# Reviewing a minibinder against an ABM domain-containing protein

Target, an ABM domain-containing protein from Elasticomyces elasticus: MAETNPITLVAIVRIKDGKEARAKELWRMMHEDILANEFGRVAFRLHHQTDQPGTYIVIYEYASEAVRDEFMAKPLHVKVSTASKSEGLLVREVELGTDIRWVRPVEFQ

Starting minibinder, 93 residues: SEEGQVVIFTVRVWRAGARRPPPEDDPDGDLTAEEIAVMAAELIRRNGLEPPEIVSVSETEDDDGDVTTTATMVLTLAQARVLMAAIRRLAAQ

Predicted structure:
């Protein structure tokens, strides 16, 4: 039986024209923090969809829901997300998240 | 007892509101989370599996006019693998 609930979050983001360098700077800060402080708990991958202007795919993999919640509450994460919004970096964001649950049938007698 | 896994698959779409006009080169800029969930269900169907149902949707708008929509589907592991494979292929390009 699985006792952990690993989480995958995929964000497909459209960055405003002229803001890609700044967005990448913020993503680099996140990547460096993950490598330094979250080994085995958080994985981060950034991909540029090169045939789509300004479009990036960000993949986070968390060891558990608790790890995800802790990571999203980190001051750096909050600062990065706040800056991206206040600086108007994103046009649109699509988040795709999975949350695996174990279920058992309920048997009635 | 038998055990099984389900995957709670959530789509969330945030769009900048009218006070931050979208770029002209964003052809999918008005898609909602529900529309994306329907597209994901259709992808599952095209891969030979029963399409999942969308079990919830929501939409909120803040004071700046930014709109957030959500949609949730409950998937079998096989259905989730189809979607994740497609997402990984997209990310690999």
């Amino acid at each position: 039986m699985a006792e952990t609930n690993p989480i995958t979050l995929v964000a497909i983001v459209r960055i405003k024209d002229g803001k890609e360098a700044r967005a990448k700077e913020l993503w680099r800060m996140m990547h460096e923090d993950i490598l330094a402080n979250e080994f085995g708990r958080v994985a981060f991958r950034l991909h540029h969809q090169t045939d789509q202007p300004g479009t990036y795919i960000v993949i986070y993999e968390y060891a558990s829901e608790a790890v995800r919640d802790e990571f999203m509450a980190k001051p750096l994460h909050v600062k990065v997300s706040t800056a991206s919004k206040s600086e108007g970096l994103l046009v649109r964001e699509v988040e795709l998240g999975t949350d695996i649950r174990w279920v058992r049938p309920v048997e009635f007698q | 007892s038998e055990e099984g896994q389900v995957v709670i698959f959530t789509v969330r779409v945030w769009r900048a509101g009218a006070r931050r006009p979208p770029p002209e080169d964003d052809p999918d800029g008005d898609l909602t989370a529900e529309e994306i969930a329907v597209m994901a269900a259709e992808l599952i169907r095209r891969n030979g599996l029963e399409p999942p149902e969308i079990v919830s949707v929501s939409e909120t708008e803040d004071d700046d006019g930014d709109v957030t929509t959500t949609a949730t589907m409950v998937l079998t592991l096989a259905q989730a693998r189809v979607l994740m494979a497609a997402i990984r292929r997209l990310a690999a390009q």

The site centers on the target's strand segments from V91 to V103. The binder's first strand pairs with them through backbone hydrogen bonds, an acidic binder loop meets target R14 and R92, and the binder's second helix rests on the sheet around target V10 and L96. All structures and binding outcomes here are predicted, not measured.

## Round 1: E3->D and W14->F

Binder E3, in a loop, grazes target W102, while W14, on the first strand, lies against target L90 and R92. Computationally, the binder carrying both edits binds more favorably than the start and becomes the current lead.

F14 keeps target L90 and the backbone bond to E93 but leaves R92, and D3 only brushes target V103. The smaller ring may fit better, though the edits share the credit.

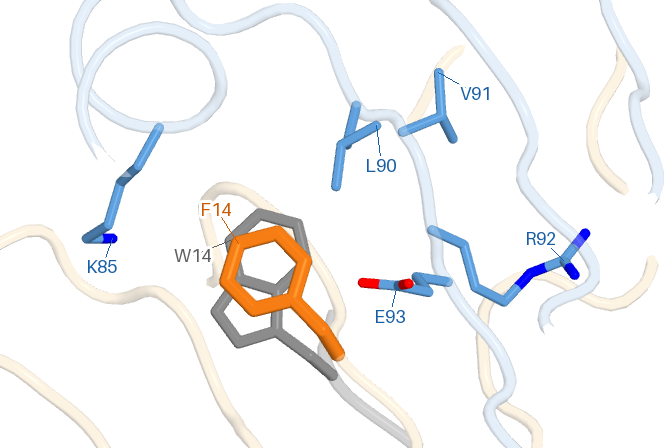
W14->F beside target L90, R92 and E93, with the old side chain gray, the new one orange and target residues blue. Only one of the repeated predictions is pictured each time, with dashes for its possible hydrogen bonds; only those that persist from model to model count as bonds in the text.

## Round 2: V6->I

Binder V6 makes a backbone bond to target R101 and touches V103. In simulations of the complex, the variant binds as favorably as the current lead, which stays unchanged. Isoleucine adds contact with target R101, apparently to little effect.

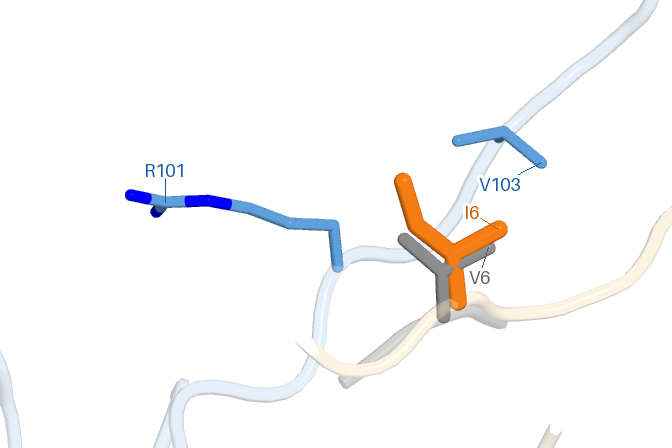
V6->I with target R101 and V103.

## Round 3: Q5->N and R12->M

Binder Q5 contacts target I100 and W102, and R12 forms salt bridges with target E93 and E95. For this pair, predicted binding is steady, and neither edit is kept.

N5 retains only target W102. M12 lies along both glutamates, so packing may offset the lost charge pairing.

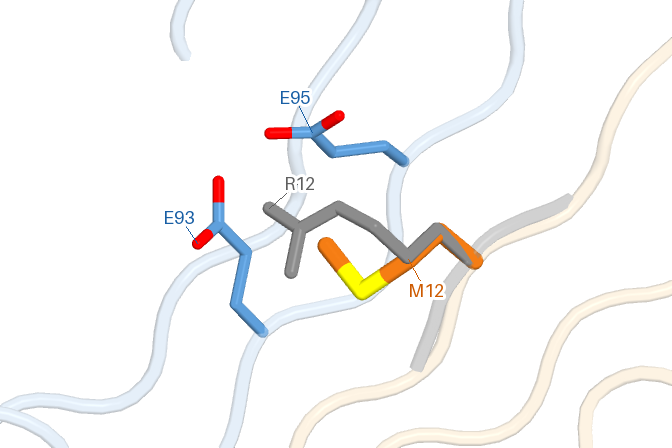
R12->M with target E93 and E95.

## Round 4: F14->H and D25->S

Binder F14 rests on target L90, and loop residue D25 pairs with target R14. With both edits included, the binder is expected to underperform the current lead.

The more polar H14 keeps its backbone bond but loses target L90, and S25 has no lasting contact. Either loss could be responsible.

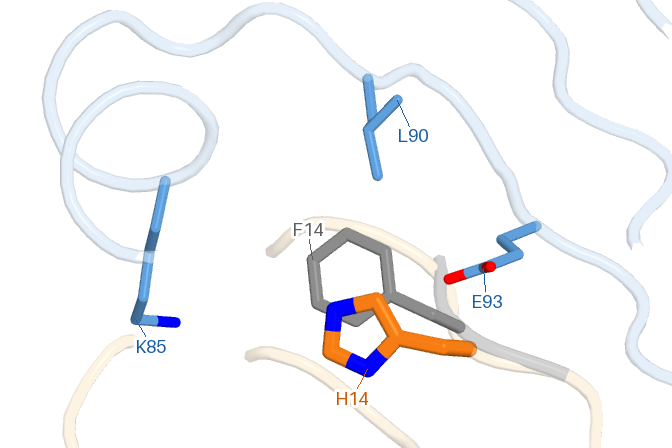
F14->H with target K85, L90 and E93.

## Round 5: I8->V

Binder I8, on the first strand, bonds to the backbone of target D99 and leans on R101. In silico, the edit should not alter affinity, and I8 stays. Valine keeps only the backbone bond, suggesting that the side-chain contact matters little here.

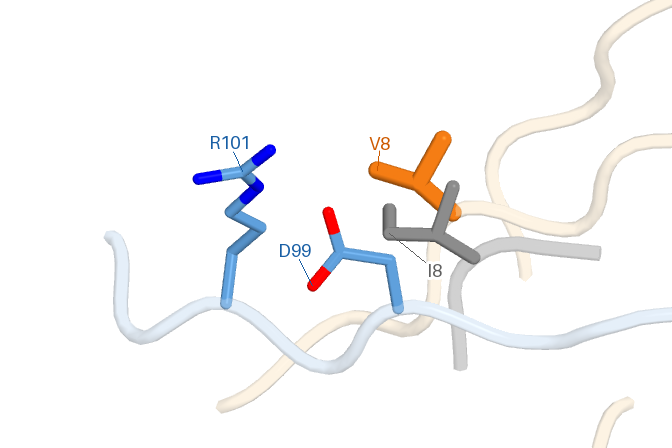
I8->V with target D99 and R101.

## Round 6: P23->G

Binder P23 sits in a loop with no stable target contact in the current lead. Computationally, the edited binder binds comparably, and proline is retained. Glycine makes no contact either, and any added flexibility seems harmless.

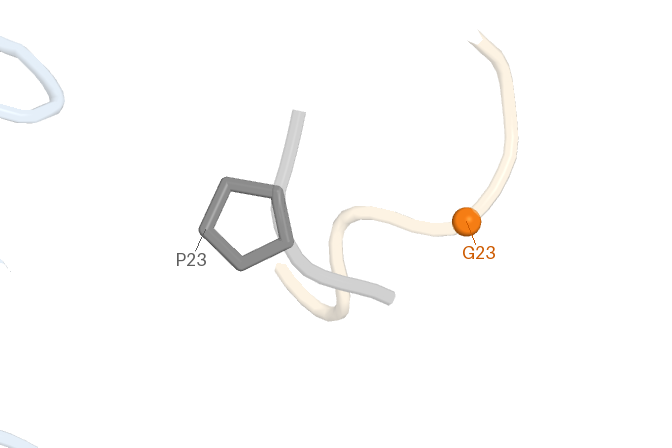
P23->G, with the old binder laid onto the new pose and no target residue close enough to draw.

## Round 7: R20->A

Binder R20, another loop residue, has no regular partner on the target. In simulations, the variant binds as favorably as the current lead and is set aside. A20 is equally unengaged, and binder A16 loses its packing against target V91 at no evident cost.

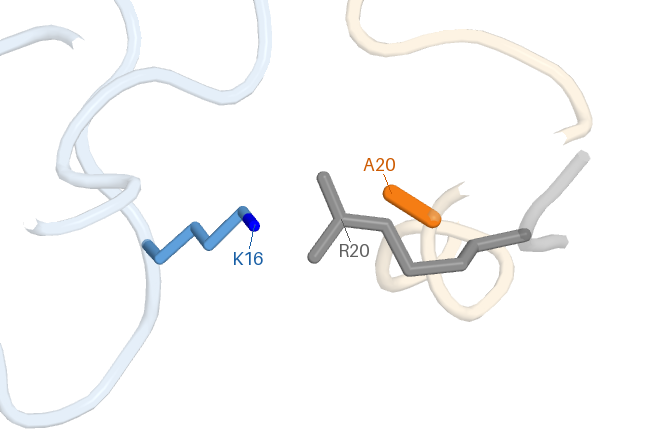
R20->A with target K16.

## Round 8: V6->A and F14->W

Binder V6 touches target V103, and F14 touches target L90. For these edits together, predicted binding is lower.

A6 loses target V103, W14 regains target R92, and binder D62 and D66 lose their salt bridges to target K85. The bulkier ring may disturb that lysine, but the shortened side chain at position 6 could also be to blame.

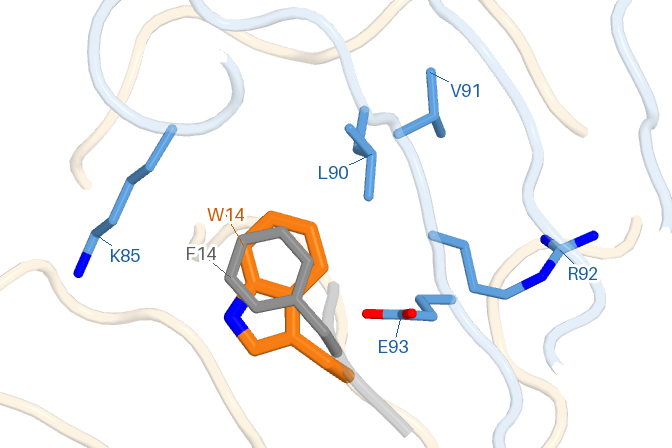
F14->W with target K85, L90 and R92.

## Round 9: D62->E

Binder D62, on the second strand, pairs with target K85. With this edit included, the binder is predicted to track the current lead closely, so D62 remains. Glutamate preserves the salt bridge, which suggests that either acid can reach.

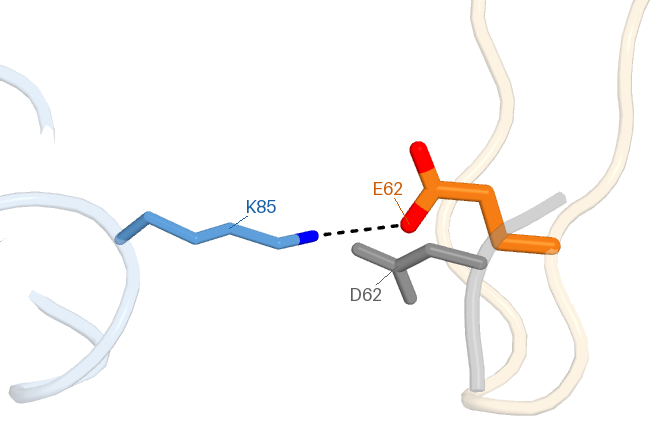
D62->E with target K85.

## Round 10: G17->D

Binder G17, in the loop after the first strand, makes no sustained target contact. In silico, the edit should raise affinity, and it joins the current lead.

The aspartate also lacks a partner, so contacts do not explain the gain. It may restrict the loop or complement the target's basic residues from a distance.

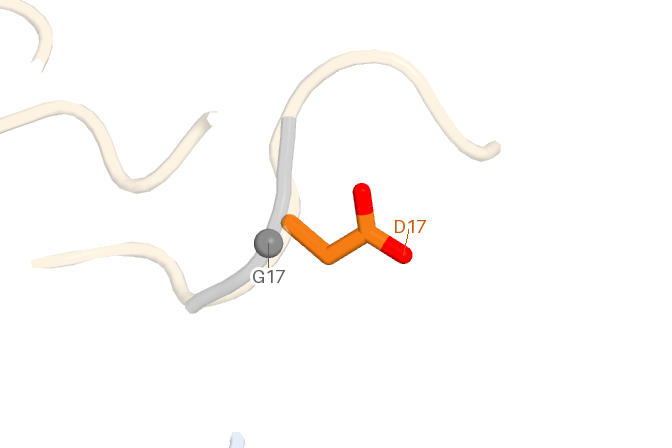
G17->D, with no target residue close enough to draw.

## Round 11: V11->L

Binder V11, midway along the first strand, sits against target L96. Computationally, the binder carrying leucine binds far more favorably and becomes the current lead.

L11 only skims target E95 through T98, but the pose shifts. Binder V6 moves its backbone bond from target R101 to V103 and meets P105, while the backbone of binder D3 bonds to target R104. The gain probably comes from this new strand alignment more than from leucine's own contacts.

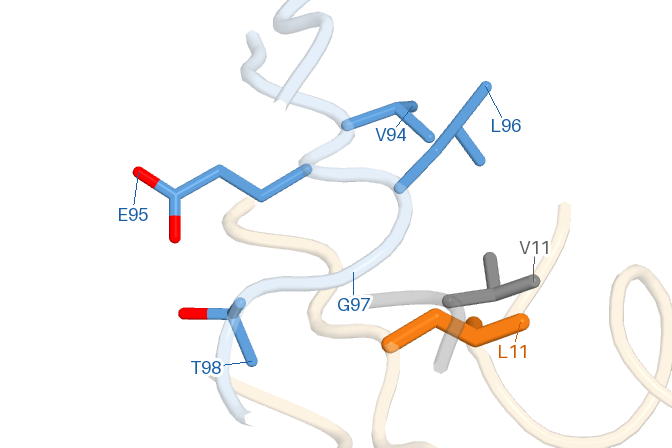
V11->L with target V94 through T98.

## Round 12: D25->K

Binder D25 pairs with target R14 and now also touches P53. In simulations, the variant binds far less favorably than the current lead.

Lysine scarcely contacts target R14, and the pose shifts, returning binder V6 to target R101. Replacing a salt bridge with like charges is the likely cause.

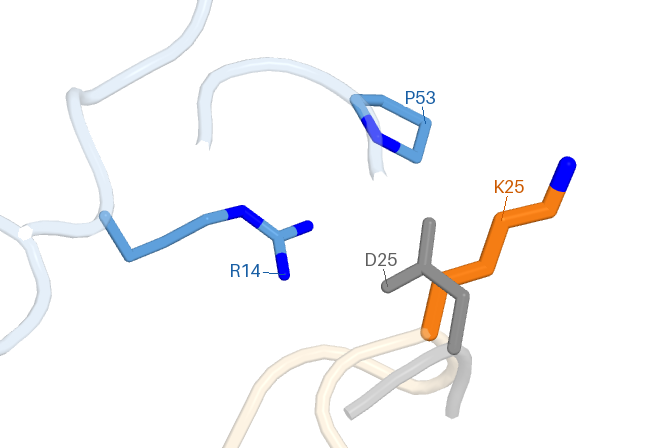
D25->K with target R14 and P53.

## Round 13: F14->Y

Binder F14 now lies against both target K85 and L90. For this edit, predicted binding is much lower.

Y14 keeps target L90 but loses K85, and the start of the binder strand slips back to its earlier pairing. Alongside the histidine and tryptophan variants, this suggests a preference for a compact, wholly nonpolar ring.

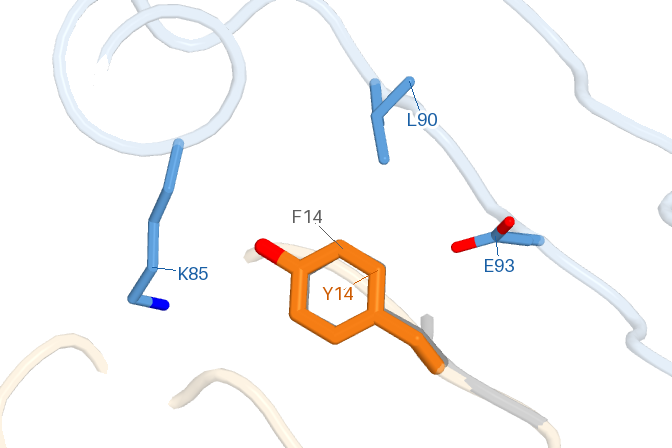
F14->Y with target K85, L90 and E93.

## Round 14: F9->H and R12->Q

Binder F9 contacts target G97 and I100, while R12 bridges target E93 and E95 and touches T98. With both edits included, the binder is expected to fall far short of the current lead.

H9 trades target I100 for L96, Q12 keeps only its backbone bond, and binder D3 and V6 lose their hold on target V103 through P105. Lost packing at either position may matter, since methionine at 12 was tolerated without salt bridges in an earlier lead.

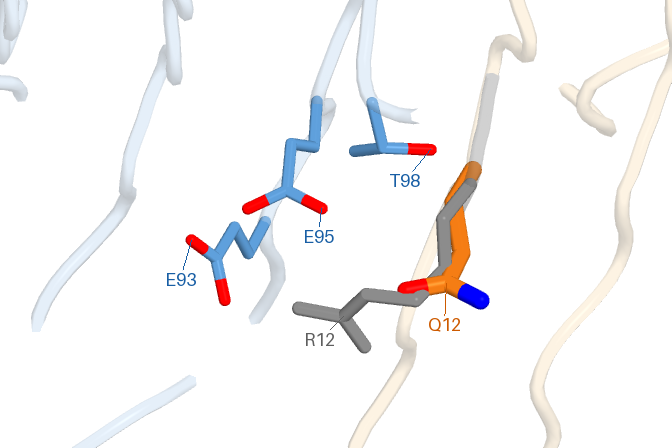
R12->Q with target E93, E95 and T98.

## Round 15: D66->S

Binder D66, on the third strand, forms a salt bridge with target K85. In silico, the edit should sharply lower affinity.

Serine hardly reaches the lysine, and the pose shifts, parting binder V6 from target P105. A new salt bridge from binder D3 to target R104 does not compensate. The charge at 66 probably helps anchor the pose.

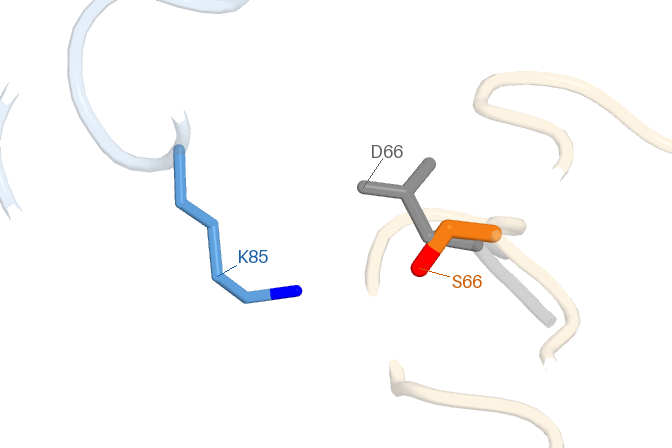
D66->S with target K85.

## Round 16: V6->A

Binder V6 bonds to the backbone of target V103 and rests against P105. Computationally, the binder carrying alanine binds far less favorably than the current lead.

A6 loses target P105 and bonds to R101 instead. A methyl group seems too small to hold the newer alignment.

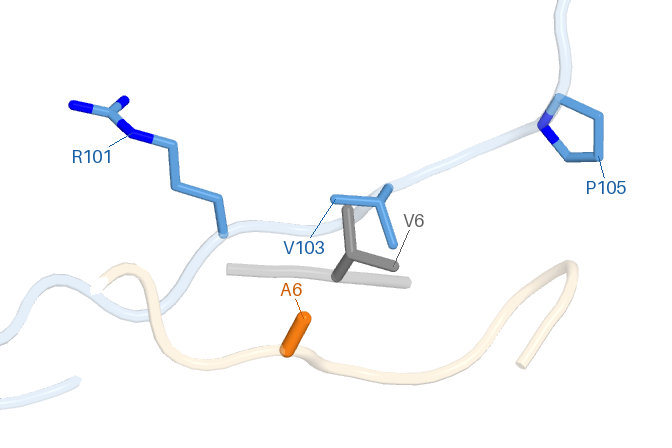
V6->A with target R101, V103 and P105.

## The resulting design

The best design comes from round 11 and carries E3->D, V11->L, W14->F and G17->D. It is predicted to bind far better than the start, with a confidently modelled interface.

Final sequence: SEDGQVVIFTLRVFRADARRPPPEDDPDGDLTAEEIAVMAAELIRRNGLEPPEIVSVSETEDDDGDVTTTATMVLTLAQARVLMAAIRRLAAQ

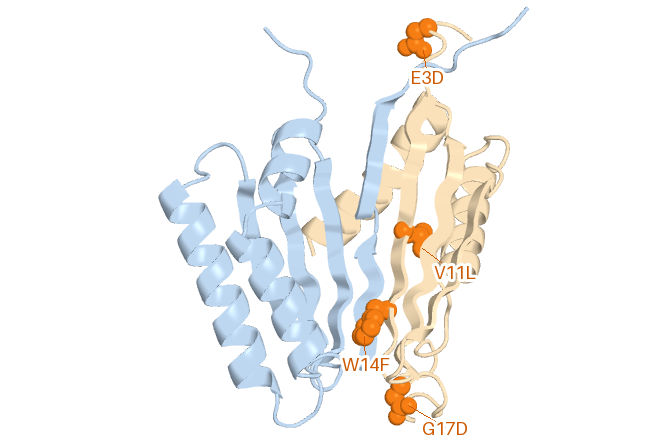
The final complex, with the target pale blue, the binder pale orange and side chains that differ from the start as orange spheres.

## What this target wants

The predictions favor a binder strand paired along target V91 to V103, with leucine at binder position 11 and position 6 aligned with target V103. Position 6 appears to need at least valine's bulk, and position 14 does best with phenylalanine against target K85 and L90. Binder F9 and R12 are worth keeping, although their separate contributions are unresolved.

Around the strand, the predictions favor acids: binder D25 facing target R14, D66 and its neighbors D62 and D64 facing target K85, and binder D17, for reasons less clear. They argue against a positive charge at binder position 25, removing the charge at 66, alanine at 6, and a larger or more polar ring at 14.